The target is a HEPN domain protein from the archaeon Methanobrevibacter curvatus. The site is a mostly helical surface where exposed aliphatic side chains lie among glutamates, lysines and arginines.

Target sequence: MEQYETSINRSYYAVFHVANALLVKKGIRTKTHSGTISEFGKQYVNLDNFEKEIFNIFPNLEEIREDVDYDVFNTVNEIKADKSLEKAEIFIGECRRFL

The binder is a 126-residue nanobody, starting from: QVQLVESGGGLVQPGGSLRLSCAASGSTSSNPILGWYRQAPGKQRELVAHITSSGYTLYADSVKGRFTISRDNAKNTVYLQMNSLKPEDTAVYYCNEIRRRNGGLIELLGDLEYSWGQGTQVTVSS

The two are predicted to dock like this:
């Protein structure tokens, strides 16, 4: 369903934009999705106390988004969309500690 | 207006078990994320576990394999089964709810609301 694919993409991009905002706060800019994920892990997990298990949501949502973008045979459904939204909510909640 | 009420804390020997409960009441989201955090003296509040309405669970590394989070959606209650307790688990344990603000999407940081209980003391001491 188109609306579930949109929700999965919005979940990822919400996480991406919040993570990018936190990197910009440190004066750091990145060019790629993978670069943003890697630099966020370095700055907030390795060098600060961002919870590692919550950080792992970030690359997980990128992988899910990529699968949706390329998948003529992928069954995107309400359960996958709801889980992505819930994961994003947890990640953004942890981000609030660093604002 | 969400009210979160924890119970089940207490004093226990190392290696022992406790089960925490938290009932959520009042105005609640249809799909809240529930969780447990803890705060030891002199430390920041830290994650213990989350559980979503869809059943997705997430645990801090320090408690994996020893703690189990579960929920009863009909009662809007979250549980934390704590086994193999260590002195390092001594803390005040706080129940947590994350929900979206009225009609909001997660497009903005302010779209999420947090509710916290008053906490229940867990002391692991030999």
């Amino acid at each position: 369903m188109e609306q579930y694919e949109t929700s999965i993409n919005r979940s990822y991009y919400a996480v991406f934009h919040v993570a990018n905002a936190l990197l910009v706060k440190k004066g750091i800019r990145t060019k790629t999705h993978s670069g943003t994920i890697s630099e966020f892990g370095k700055q907030y997990v390795n060098l600060d106390n961002f919870e590692k298990e919550i950080f792992n949501i970030f690359p997980n949502l990128e992988e899910i988004r990529e699968d949706v973008d390329y998948d003529v045979f992928n069954t995107v459904n309400e359960i996958k969309a709801d889980k992505s939204l819930e994961k994003a909510e947890i990640f953004i909640g942890e981000c609030r500690r660093f604002l | 207006q969400v009210q979160l009420v924890e119970s089940g804390g207490g004093l226990v020997q190392p290696g022992g078990s406790l089960r925490l409960s938290c009932a959520a009441s009042g105005s609640t989201s249809s799909n809240p994320i529930l969780g447990w955090y803890r705060q030891a003296p002199g430390k920041q509040r830290e994650l213990v576990a989350h559980i979503t309405s869809s059943g997705y669970t997430l645990y801090a590394d320090s408690v994996k394999g020893r703690f189990t989070i579960s929920r009863d959606n009909a009662k809007n209650t979250v549980y934390l089964q704590m086994n193999s307790l260590k002195p390092e688990d001594t803390a005040v344990y706080y129940c947590n709810e994350i929900r979206r603000r009225n009609g909001g999407l997660i497009e903005l940081l302010g779209d999420l609301e947090y509710s916290w209980g008053q906490g229940t003391q867990v002391t692991v001491s030999s």

Numbering runs sequentially along each chain, with no antibody scheme. Every structure and binding effect here is computed rather than measured.

Round 1 tries Y56->F/L109->P. In CDR2, Y56 rests on target K87 and I90; in CDR3, L109 touches target V18 and L99 and makes a backbone hydrogen bond to R96. Honestly, the mutant looks like a wash in the prediction, so the starting design stays. F56 keeps both contacts, suggesting the hydroxyl is dispensable, while P109 trades the hydrogen bond for added packing on target I92 and R96.

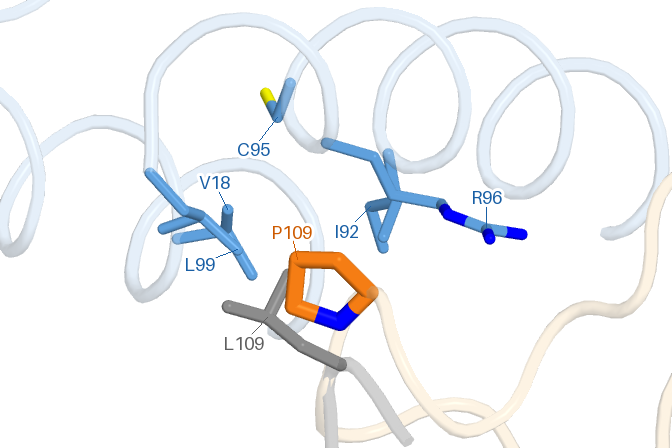
L109->P, with the old side chain gray, the new one orange, and target V18, I92, R96 and L99 blue. Only one of the repeated predictions is pictured each time, with dashes for its possible hydrogen bonds; the text goes by what most predictions agree on, which may be fewer bonds.

Round 2 is S54->I/L58->A/L112->I. S54 hydrogen-bonds to target E86, L58 covers target E53, I54 and I57, and L112 meets target E89, I92 and R96. The way I see it, this is a large loss for predicted binding, and it is dropped. No reliable pose emerges, so I cannot divide the blame.

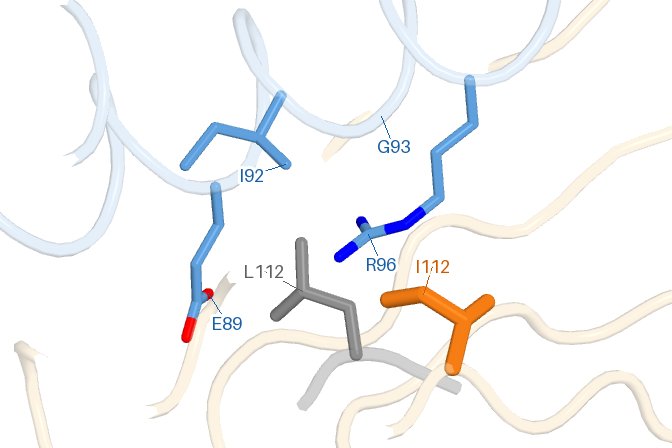
L112->I beside target E89, I92 and R96.

Round 3 combines L58->Y/Y114->L. L58 sits on that same patch, while Y114 in CDR3 lies against target G93 and R96, hydrogen-bonding to the G93 backbone. The change hurts modelled binding and is not kept. Y58 shifts to target I57 and I90, L114 touches only R96, and binder Y56 loses its packing, although the framework gains contacts with target E94 and R97. Perhaps the larger ring at 58 displaces Y56.

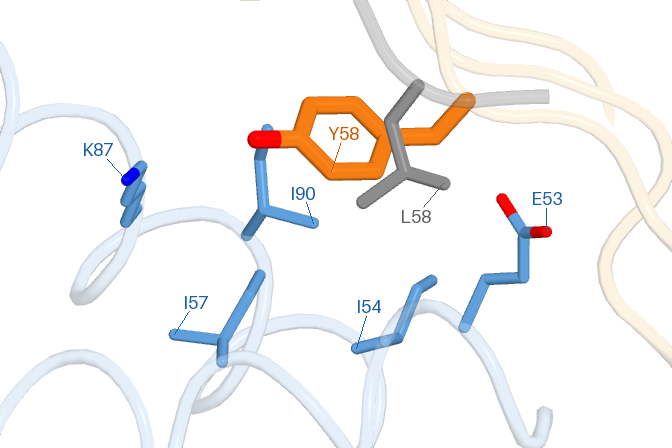
L58->Y near target E53, I54, I57 and I90.

Round 4 brings S54->T/Y56->F/I106->V. S54 bonds to target E86, Y56 lies on target K87 and I90, and I106 in CDR3 reaches target A14, L85 and E89. Predicted affinity is similar to that of the running best, which stands. T54 keeps its bonds and adds packing on E86, F56 holds its place, and the shorter V106 only grazes the target. Small gains and losses may cancel.

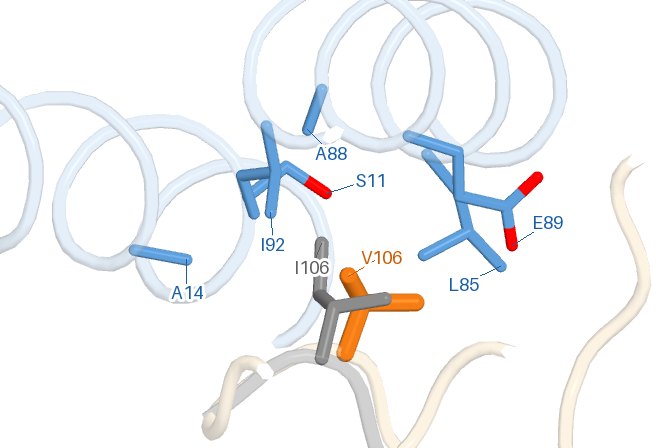
I106->V among target A14, L85, E89 and I92.

Round 5 tests L58->Q/Y114->K, replacing the leucine on target E53, I54 and I57 and the tyrosine on target G93 and R96. Honestly, this mutant looks like a big step backward in the model. It has no dependable pose and is discarded. Glutamine may cover the isoleucines poorly, and lysine would put positive charge near R96.

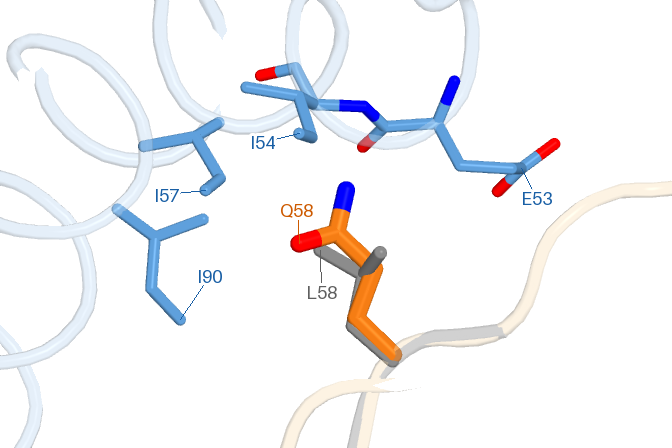
L58->Q laid onto the earlier pose, by target E53, I54 and I57.

Round 6 makes one substitution, Y56->H, in the ring lying on target K87 and I90. As I read it, this is a heavy loss for predicted binding, and tyrosine stays. The pose is uncertain, but I suspect the smaller, more polar ring is a poor cover for I90 and the aliphatic stem of K87.

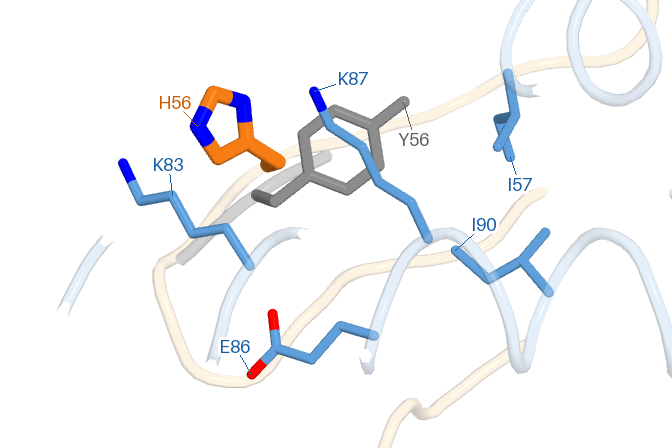
Y56->H beside target K87 and I90.

Round 7 alters CDR3 with L105->H/L112->I. L105 has no steady partner, while L112 packs against target E89 and I92 and bonds through its backbone to R96. The change helps computed binding and becomes the running best. H105 hydrogen-bonds to target R10, and I112 keeps I92 and R96 while leaving E89. The new polar contact is a plausible cause, though neither substitution is tested alone.

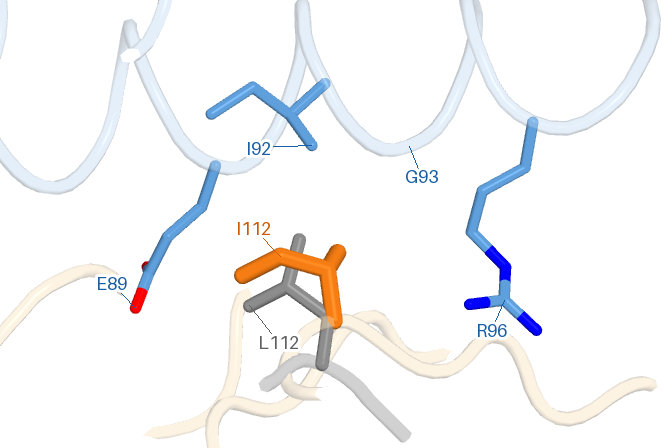
L112->I with target E89, I92, G93 and R96.

Round 8 tries S54->R/Y59->F. S54 holds target E86 through both side chain and backbone, and Y59 just brushes target E53. The variant's predicted affinity is lower than that of the running best, so it is set aside. R54 gains a salt bridge to target D82 but loses the side-chain bond to E86, F59 remains marginal, and binder D61 loses its bridge to target K52. The new charge pair apparently does not repay those losses.

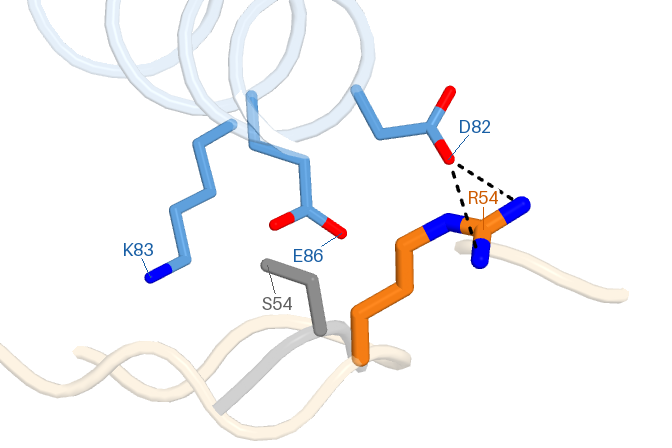
S54->R near target D82, K83 and E86.

Round 9 is T52->A/S53->G/S54->T, covering three CDR2 residues that all hydrogen-bond to target E86. Honestly, the mutant looks like an improvement in the prediction, and it is carried forward. A52 packs against E86, G53 bonds to it through the backbone, and T54 keeps both bonds while packing on target D82, K83 and E86. Binder D61 loses its bridge here too, so that pair seems expendable. The trimmed loop may fit more closely around the glutamate.

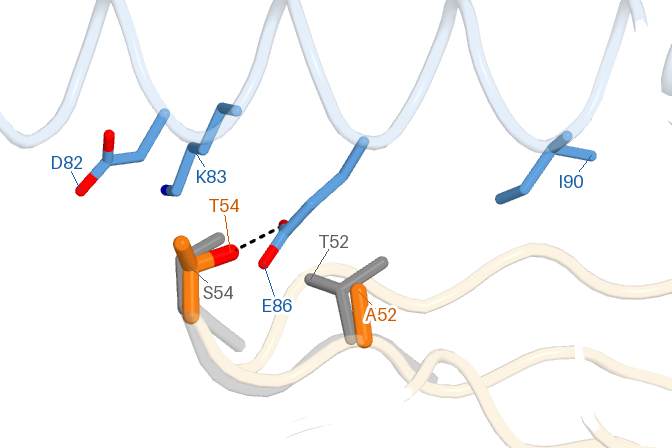
T52->A/S54->T by target D82, K83, E86 and I90.

Round 10 tests T54->V/I106->P. T54 has the contacts just described, and I106 now rests on target L85. The way I see it, this is a large loss for modelled binding, and it is dropped. V54 gives up the side-chain bond to target E86 and the packing on D82 and K83, whereas P106 touches target L85 and I92. I suspect the missing hydroxyl, though proline could also strain CDR3.

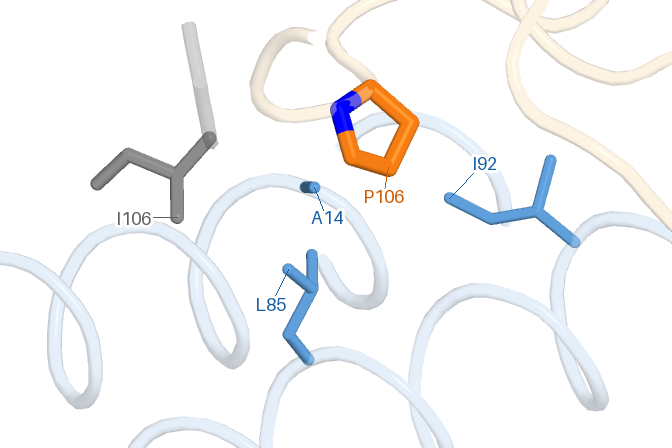
I106->P near target A14, L85 and I92, with the old binder laid onto the new pose.

Round 11 takes L109->P alone, at a point where L109 only skims target I92. The change helps predicted binding and joins the running best. P109 nestles against target V18, I92, R96 and L99, and binder H105 gains hydrogen bonds and packing with target S7. In round 1 the leucine had good contacts to surrender; here it has almost none, which may explain the difference.

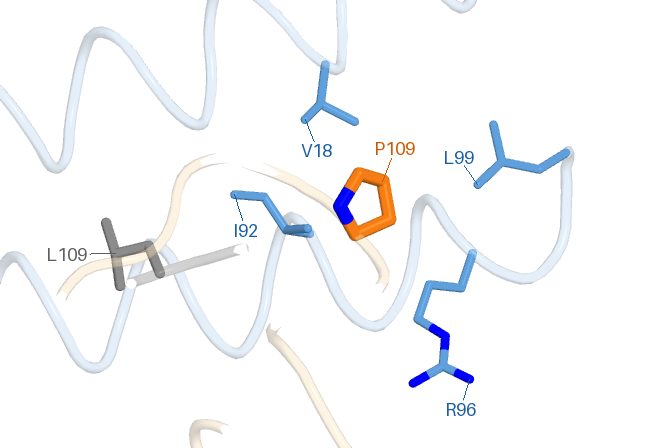
L109->P among target V18, I92, R96 and L99, with the old binder laid onto the new pose.

Round 12 pairs N31->Y/Y56->Q. N31 in CDR1 hardly reaches target E86, while Y56 covers target K87 and I90. Computed affinity falls far below that of the running best, which stays. There is no trustworthy pose, but the result fits round 6: position 56 seems to need a large, mostly nonpolar ring.

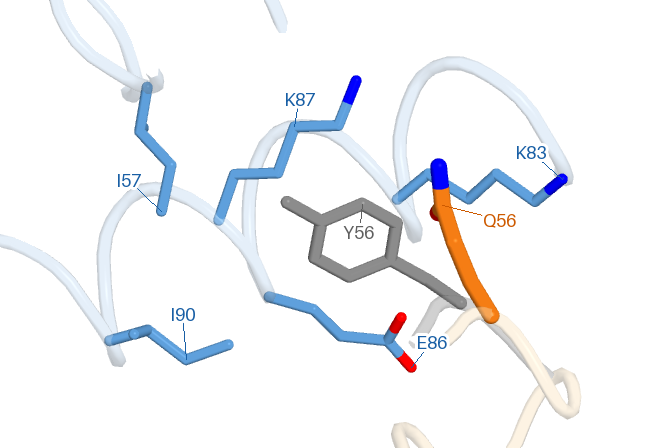
Y56->Q laid onto the earlier pose, by target K87 and I90.

Round 13 is Y114->I, where the tyrosine now packs only on target G93. Honestly, this mutant looks like an improvement in the model, and it is kept. I114 lies against target R96, while binder I98 loses contact with target I90. A branched aliphatic group may suit the arginine's stem, though the contacts alone do not explain the gain. Leucine also reached R96 in round 3, where L58->Y may have masked any benefit.

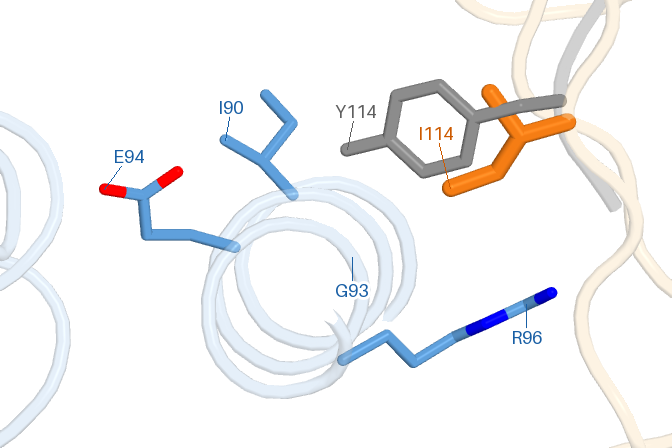
Y114->I beside target G93, E94 and R96.

Round 14 tries Y56->F/L58->R/I114->A. Y56 touches target K87 and I90, L58 touches target E53 and I54, and I114 touches target R96. To my eye, this is a severe loss for predicted binding, and it is discarded without a settled pose. Since F56 was tolerated earlier, the charge at 58 or the shortening at 114 is the likelier cause.

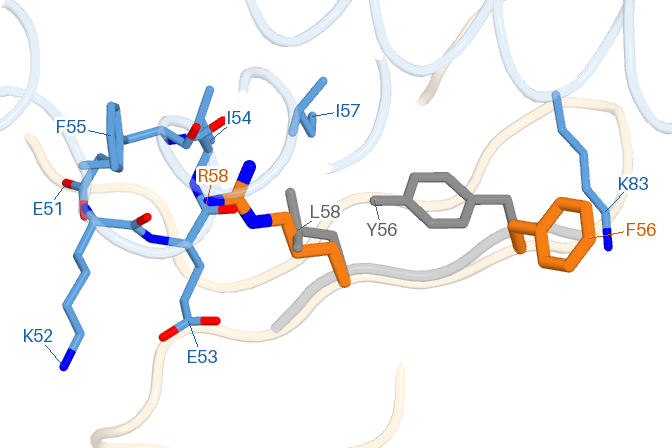
Y56->F/L58->R laid onto the earlier pose, near target E53, I54, I57 and K83.

Round 15 makes I33->Q in CDR1, where isoleucine packs against target E86, E89 and I90. The change hurts computed binding, so I33 remains. Q33 hydrogen-bonds to target E89 and the E86 backbone, but binder L58 slides from target E53 and I54 onto I90. The new bonds probably fail to pay for burying an amide and shifting that packing.

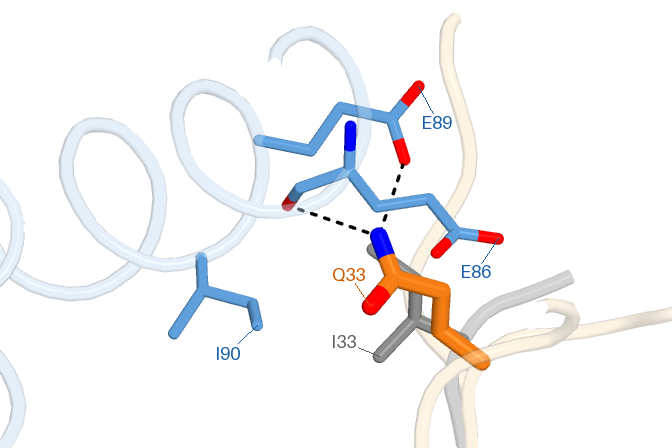
I33->Q against target E86, E89 and I90.

Round 16 combines G53->R/L58->R/P109->E. G53 bonds to target E86, L58 rests on target E53 and I54, and P109 occupies the patch around target V18 and I92. Predicted affinity is far lower than for the running best, and the variant is dropped. With no reliable pose, I can only infer that long charged side chains fit these close-packed spots badly.

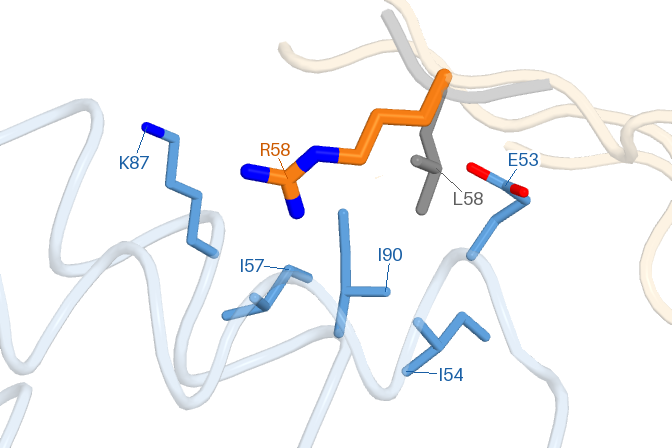
L58->R laid onto the earlier pose, by target E53, I54 and I57.

The overall best is the round 13 design, carrying T52->A/S53->G/S54->T/L105->H/L109->P/L112->I/Y114->I. It has a confidently modelled interface and is predicted to bind far better than the start.

Final sequence: QVQLVESGGGLVQPGGSLRLSCAASGSTSSNPILGWYRQAPGKQRELVAHIAGTGYTLYADSVKGRFTISRDNAKNTVYLQMNSLKPEDTAVYYCNEIRRRNGGHIELPGDIEISWGQGTQVTVSS

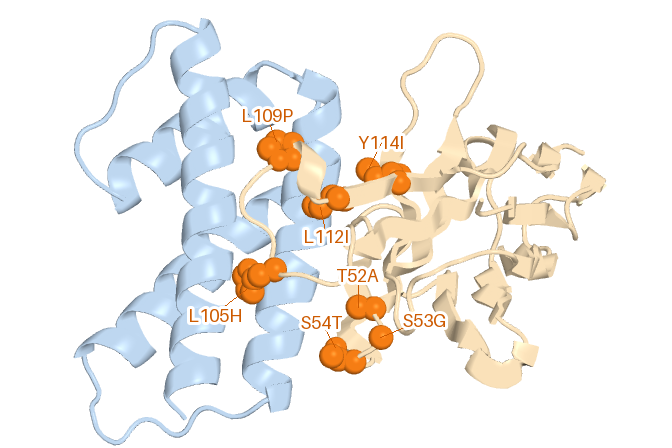
The final complex, with the target pale blue, the binder pale orange, and side chains that differ from the start as orange spheres.

The predictions favor a binder that surrounds target E86 with a compact CDR2: small residues at 52 and 53, and a hydroxyl, as in threonine, at 54. Next to that, they favor nonpolar cover, with binder I33 and a tyrosine or phenylalanine at 56 over target I90, and leucine at 58 against target I54. In CDR3 they favor histidine at 105 toward target S7, R10 and S11, isoleucine at 106 on target L85, and P109, I112 and I114 around target I92 and R96. Salt bridges from binder K64, R100 and E107 to target E53, E89 and R10, respectively, complete the interface, though their worth is untested.

The predictions argue against polar replacements at 33 and 56. Variants that remove the hydroxyl at 54 or replace L58 also fare poorly, though always alongside other substitutions. Charged as this surface is, an extra salt bridge or hydrogen bond is not expected to help when it costs established contacts.